# Tuning a minibinder against cytochrome c biogenesis protein TlpA

Target, TlpA from Roseobacteraceae: MLEKLRLALYGLALTLATPALALDPALLIGEMETLEPVESYTPAITGYLREDGSTGDLSDYAGKVVVLNFWATWCGPCKAEMPSLQALQDELGPEGLDVVTVAFGRHNPAAMRDFWDDAGITSLPLYLDPQTELARGLEVRGLPHSFVIGRDGRILAQLIGDADWSAPETLAVIRAYLEDEAPE

Starting binder: NKEIRELIEILDEFIDKIDKKMSKKLEELDKKYPKDSKEYKEYEKLAQRYMDFQMFMYELKDILRKLA

All structures and effects here come from computational prediction, not measurement, and real binding may differ.

## 1. What does p.Glu27Ala/p.Asp30Lys do?

Binder Glu27 hydrogen-bonds to target Thr73 and rests against Thr73 and Trp74. Binder Asp30 forms a salt bridge with target Lys79.

Result: The predicted effect is strongly negative, so the starting design remains the running best. Ala27 makes no lasting contact, and Lys30 lies against target Trp74 and Gly76. Losing two polar anchors probably unsettles the interface, since binder Asp12 also releases target Arg106.

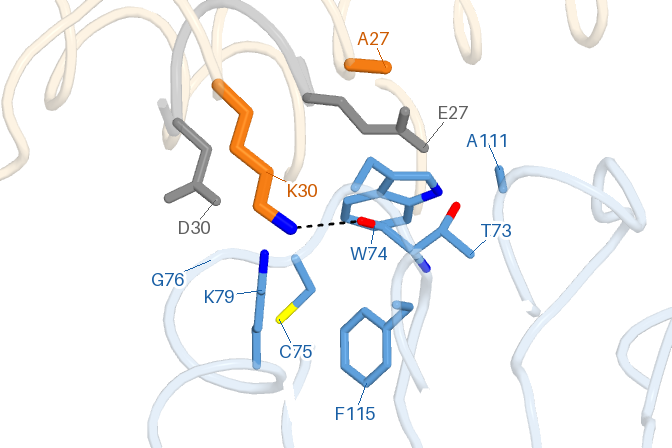
p.Glu27Ala/p.Asp30Lys near target Thr73, Trp74 and Lys79, with old side chains gray, new ones orange and target residues blue. Here and below, any dashes link polar atoms that lie close in one sampled model; the text follows the consensus of the predictions, so the two can differ.

## 2. How does p.Asp30Gln/p.Ala47Asn/p.Tyr50Phe/p.Tyr58Lys fare?

Binder Asp30 pairs with target Lys79, while binder Ala47 and Tyr50 touch target Trp74. Binder Tyr58 sits against target Arg106, Gln131 and Thr132, hydrogen-bonding to Arg106 and the Pro130 backbone.

Result: This variant is predicted to bind much worse, with no reliable placement on the target. Trading a ring for a positive charge beside target Arg106 is one plausible cause among several.

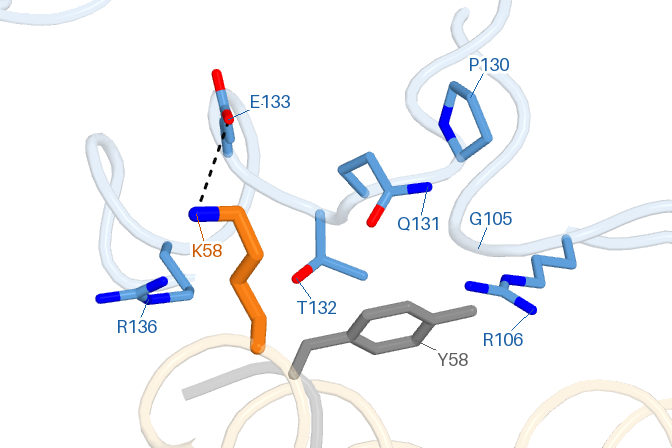
p.Tyr58Lys with target Arg106, Pro130, Gln131 and Thr132.

## 3. What about p.Lys35Glu/p.Gln54Asn/p.Met55Glu/p.Tyr58His?

Binder Lys35, in the loop, grazes target Ala80. Binder Gln54 and Met55 contact target Phe104, with Met55 also reaching Arg136. Binder Tyr58 lies by target Arg106 and Pro130 to Thr132.

Result: The predicted effect is again large and negative, and the binder's position is uncertain. Glu55 may be costly because it brings a charge to a hydrophobic contact.

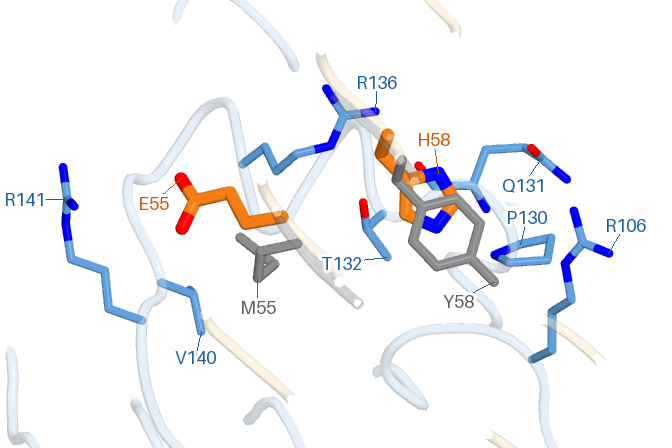
p.Met55Glu/p.Tyr58His overlaid on the earlier pose, near target Arg106, Gln131 and Arg136.

## 4. What follows from p.Met51Ala/p.Asp62Asn?

Binder Met51 nestles among target Trp74, Phe104 and the loop from Val140 to Leu143. Binder Asp62 forms a salt bridge with target Arg136, close to the like-charged Glu133.

Result: The pair is predicted to bind far worse, and no dependable complex emerges. Alanine likely leaves the hydrophobic pocket underfilled, while asparagine gives up the salt bridge.

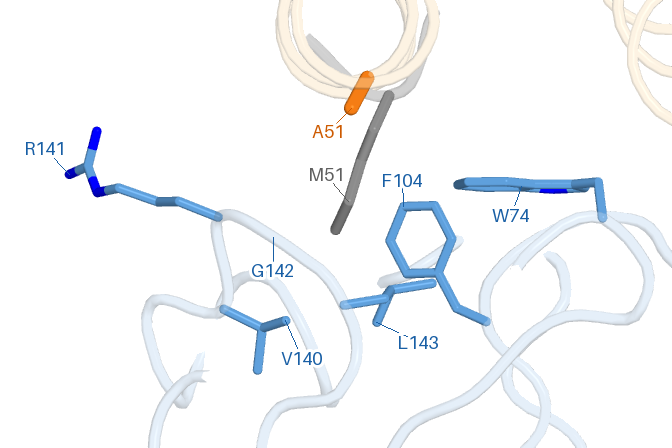
p.Met51Ala overlaid on the earlier pose, among target Trp74, Phe104 and Val140 to Leu143.

## 5. What does p.Asp19Asn/p.Met51Phe/p.Met55Leu change?

Binder Asp19 only brushes target Arg106. Binder Met51 occupies the pocket by target Trp74 and Phe104, and binder Met55 touches target Phe104 and Arg136.

Result: The predicted effect is positive, making this the running best. Asn19 settles against target Arg106, while Phe51 and Leu55 keep the methionines' partners. Less flexible hydrophobic side chains may fit more snugly, though the three substitutions cannot be judged separately.

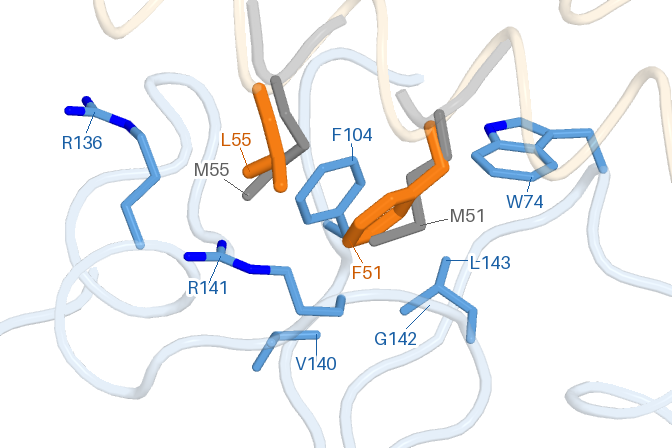
p.Met51Phe/p.Met55Leu with target Trp74, Phe104, Arg136 and Leu143.

## 6. How does p.Phe51Trp/p.Leu55Lys compare?

Binder Phe51 fills that same pocket, with binder Leu55 alongside on target Phe104 and Arg136.

Result: This variant is predicted to bind much worse than the running best and has no trustworthy pose. Tryptophan may be too bulky, and lysine may be repelled by target Arg136.

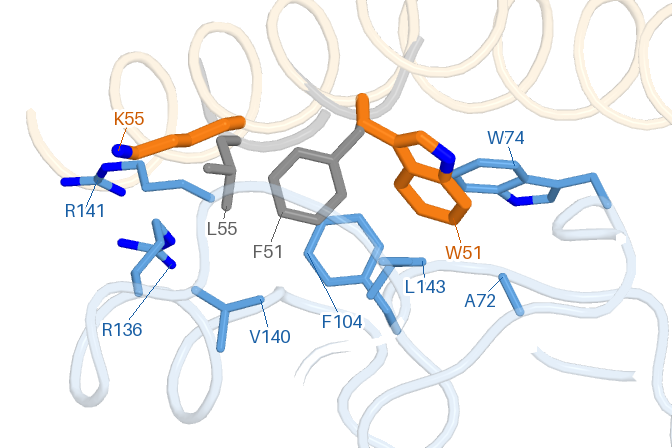
p.Phe51Trp/p.Leu55Lys overlaid on the earlier pose, near target Trp74, Phe104 and Arg136.

## 7. What comes of p.Asp16Arg/p.Tyr40Phe/p.Gln48His/p.Asp62Leu?

Binder Asp16 and Asp62 form salt bridges with target Arg106 and Arg136, respectively. Binder Tyr40 skims target Gly76 and Pro77, and binder Gln48 hydrogen-bonds to the backbone of target Arg141.

Result: A strongly negative effect is predicted, with the docking unresolved. The likely problem is that both arginines lose an acidic partner, and one now faces a positive charge.

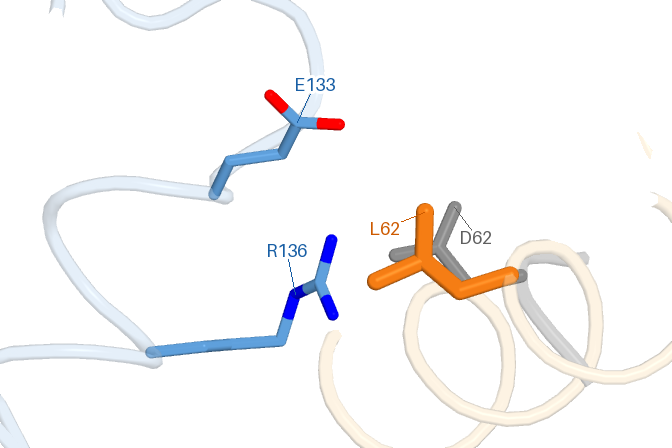
p.Asp62Leu overlaid on the earlier pose, beside target Glu133 and Arg136.

## 8. What does p.Tyr50Phe/p.Tyr58Phe do?

Both substitutions remove a hydroxyl. Binder Tyr50 leans on target Trp74, while binder Tyr58 contacts target Gln131 and Thr132 and hydrogen-bonds to the Pro130 backbone.

Result: The variant is predicted to bind better and becomes the running best. Phe50 stays on target Trp74, and Phe58 touches target Arg106, Pro130, Gln131 and Thr132. Binder Asn19 gains a hydrogen bond to the backbone of target Arg106. The rings seem to matter more than their hydroxyls.

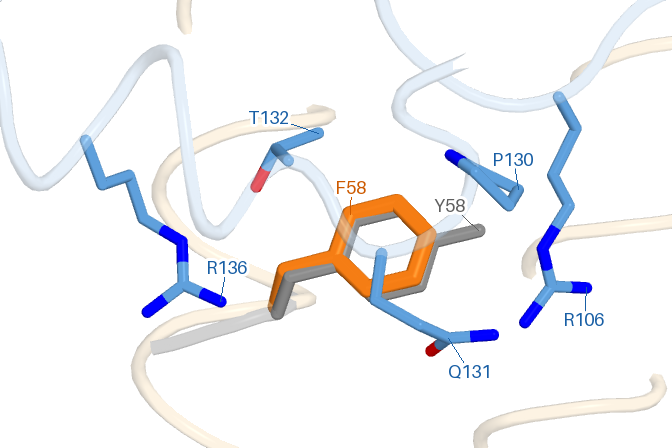
p.Tyr58Phe with target Arg106, Pro130, Gln131 and Thr132.

## 9. What about p.Lys2Glu/p.Glu59Lys/p.Asp62Ser?

Binder Lys2 has no regular target partner. Binder Glu59 rests on target Arg136, with which binder Asp62 forms its salt bridge.

Result: The predicted effect is negative. Glu2 stays clear of the target, Lys59 still touches target Arg136, and Ser62 hardly reaches it. The missing salt bridge is the likeliest explanation.

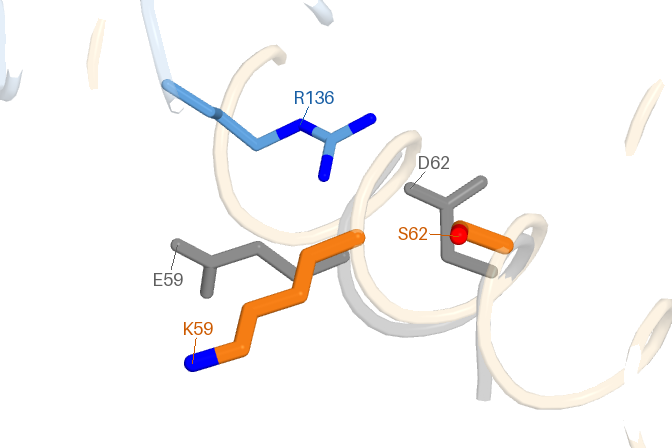
p.Glu59Lys/p.Asp62Ser beside target Arg136.

## 10. How does p.Asp16Asn/p.Glu44Leu/p.Gln54Met/p.Glu59Lys fare?

Binder Asp16 pairs with target Arg106, and binder Glu44 grazes target Pro77. Binder Gln54 contacts target Phe104, and binder Glu59 contacts target Arg136.

Result: Predicted to bind better, this variant takes over as the running best. Asn16 hydrogen-bonds to target Arg106 and Leu44 packs against target Pro77, while Met54 and Lys59 only brush their partners. The new hydrophobic contact may help, but it is not tested alone. Lys59 appears tolerable, which adds to the suspicion on Ser62 in variant 9.

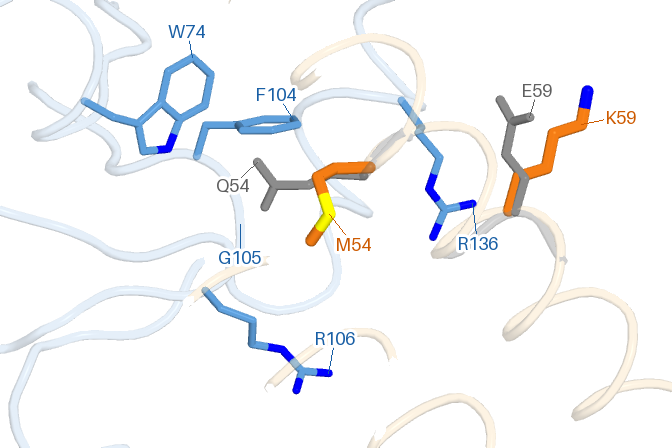
p.Gln54Met/p.Glu59Lys near target Phe104 and Arg136.

## 11. What follows from p.Glu27Arg/p.Lys59Asp?

Binder Glu27 hydrogen-bonds to target Thr73 and also touches Trp74. Binder Lys59 makes slight contact with target Arg136.

Result: The predicted effect is strongly negative. Arg27 keeps the old contacts and adds target Ala111, Asp59 forms a salt bridge with target Arg136, and binder Asn19 stops packing against target Arg106. These contacts do not explain so large a drop.

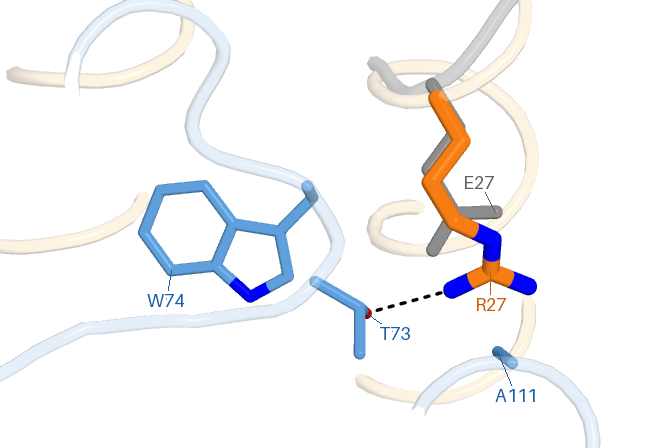
p.Glu27Arg with target Thr73, Trp74 and Ala111.

## 12. What does p.Phe50Tyr/p.Leu55Phe/p.Asp62Thr change?

Binder Phe50 lies on target Trp74, binder Leu55 on target Phe104 and Arg136, and binder Asp62 pairs with that arginine.

Result: The variant is predicted to bind far worse, without a credible pose. Earlier designs accommodate Tyr50, so crowding by Phe55 or the lost charge at 62 seems more likely responsible.

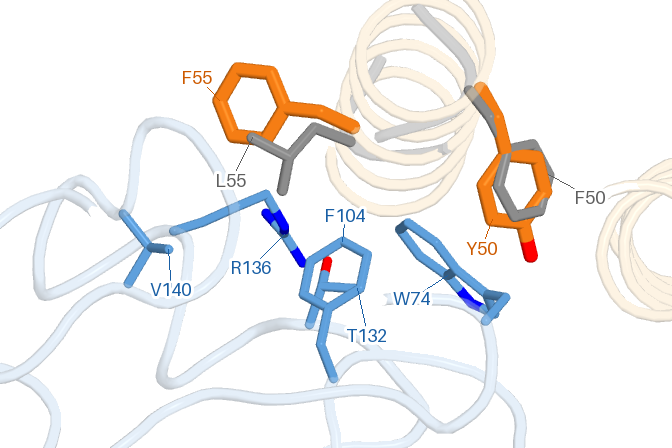
p.Phe50Tyr/p.Leu55Phe overlaid on the earlier pose, near target Trp74, Phe104 and Arg136.

## 13. How does p.Ile15Pro/p.Asp62Asn compare?

Binder Ile15, in the first helix, lightly touches target Arg106. Binder Asp62 supplies the salt bridge to target Arg136.

Result: The predicted effect is heavily negative, and the binder cannot be placed reliably. Proline lacks the backbone NH that a helix needs, so distortion may compound the lost salt bridge.

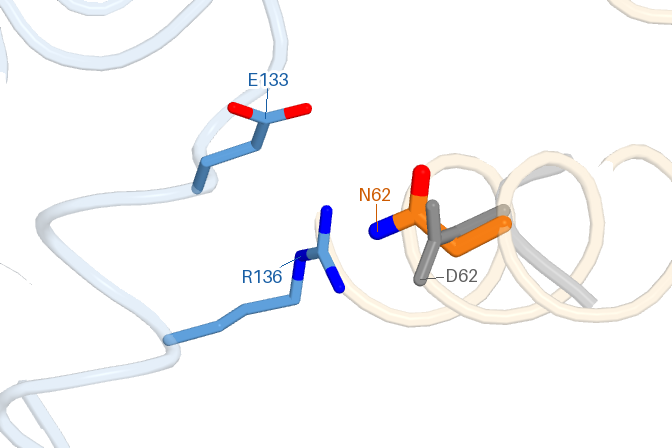
p.Asp62Asn overlaid on the earlier pose, beside target Glu133 and Arg136.

## 14. What comes of p.Asp12Pro/p.Asp30Arg?

Binder Asp12 and Asp30, both in the first helix, form salt bridges with target Arg106 and Lys79, respectively.

Result: This pair is predicted to bind much worse, and the pose shifts. Pro12 has no stable contact, while Arg30 pairs with target Asp162. The new salt bridge apparently cannot make up for two lost ones and a proline in the helix.

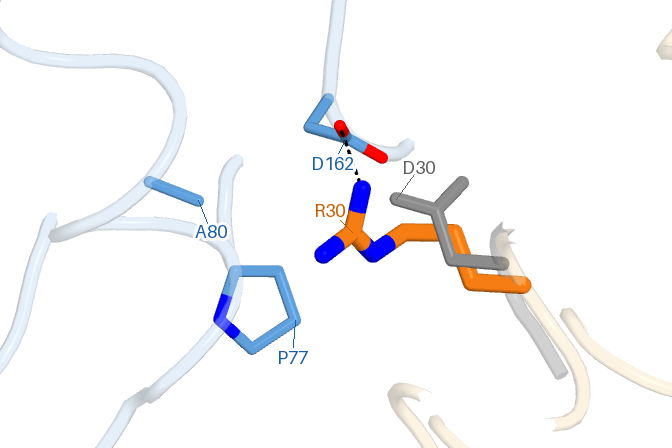
p.Asp30Arg near target Pro77, Ala80 and Asp162, with the earlier binder overlaid on the variant's pose.

## 15. What does p.Ser23Met/p.Phe50Leu/p.Leu55Ile do?

Binder Ser23 and Phe50 both contact target Trp74, and binder Leu55 touches target Phe104 and Arg136.

Result: A large negative effect is predicted, with no convincing bound arrangement. All three new residues are hydrophobic, so shape may be the issue: Met23 is bulkier, Leu50 lacks a ring, and Ile55 branches closer to the backbone.

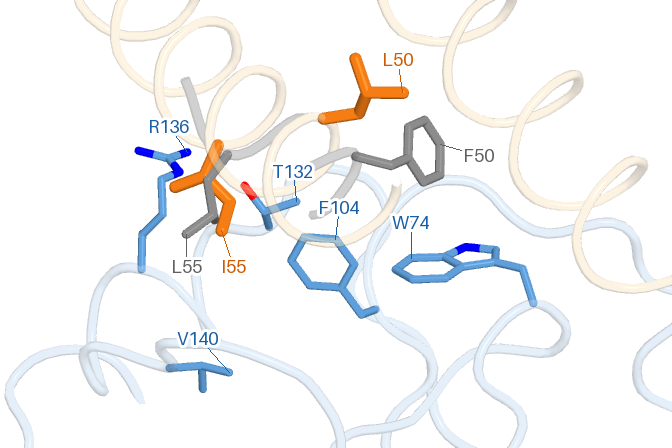
p.Phe50Leu/p.Leu55Ile overlaid on the earlier pose, near target Trp74, Phe104 and Arg136.

## The overall best design

Variant 10, which carries forward the substitutions of variants 5 and 8, is the overall best. It is predicted to bind far better than the start, with a confidently modelled interface.

Final binder: NKEIRELIEILDEFINKINKKMSKKLEELDKKYPKDSKEYKEYLKLAQRFFDFMLFMFKLKDILRKLA

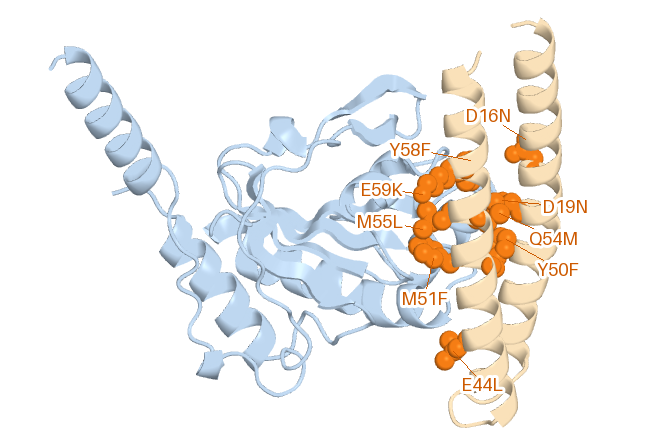
The final complex, with the target pale blue, the binder pale orange and side chains that differ from the start as orange spheres.

## What TlpA wants from a binder

The predictions favor a closely fitted hydrophobic center. On the binder, that means Phe51 in the pocket formed by target Trp74, Phe104 and Val140 to Leu143, Leu55 on target Phe104, Phe50 on target Trp74, and Phe58 between target Arg106 and Pro130 to Thr132. Binder Leu44 extends the packing to target Pro77, and small residues at binder positions 23 and 47 border target Trp74.

Around this center, they favor polar partners: binder Asp12, Asn16 and Asn19 for target Arg106, binder Glu27 for target Thr73, binder Asp30 for target Lys79, and binder Asp62 for target Arg136. Binder Tyr43 and Gln48 add hydrogen bonds to the target's backbone.

The predictions disfavor replacing the binder's acids at 27, 30 or 62, alanine or tryptophan at 51, charged or differently shaped residues at 55, lysine or histidine at 58, and proline in the first helix. Every variant combines substitutions, so each of these preferences is an inference.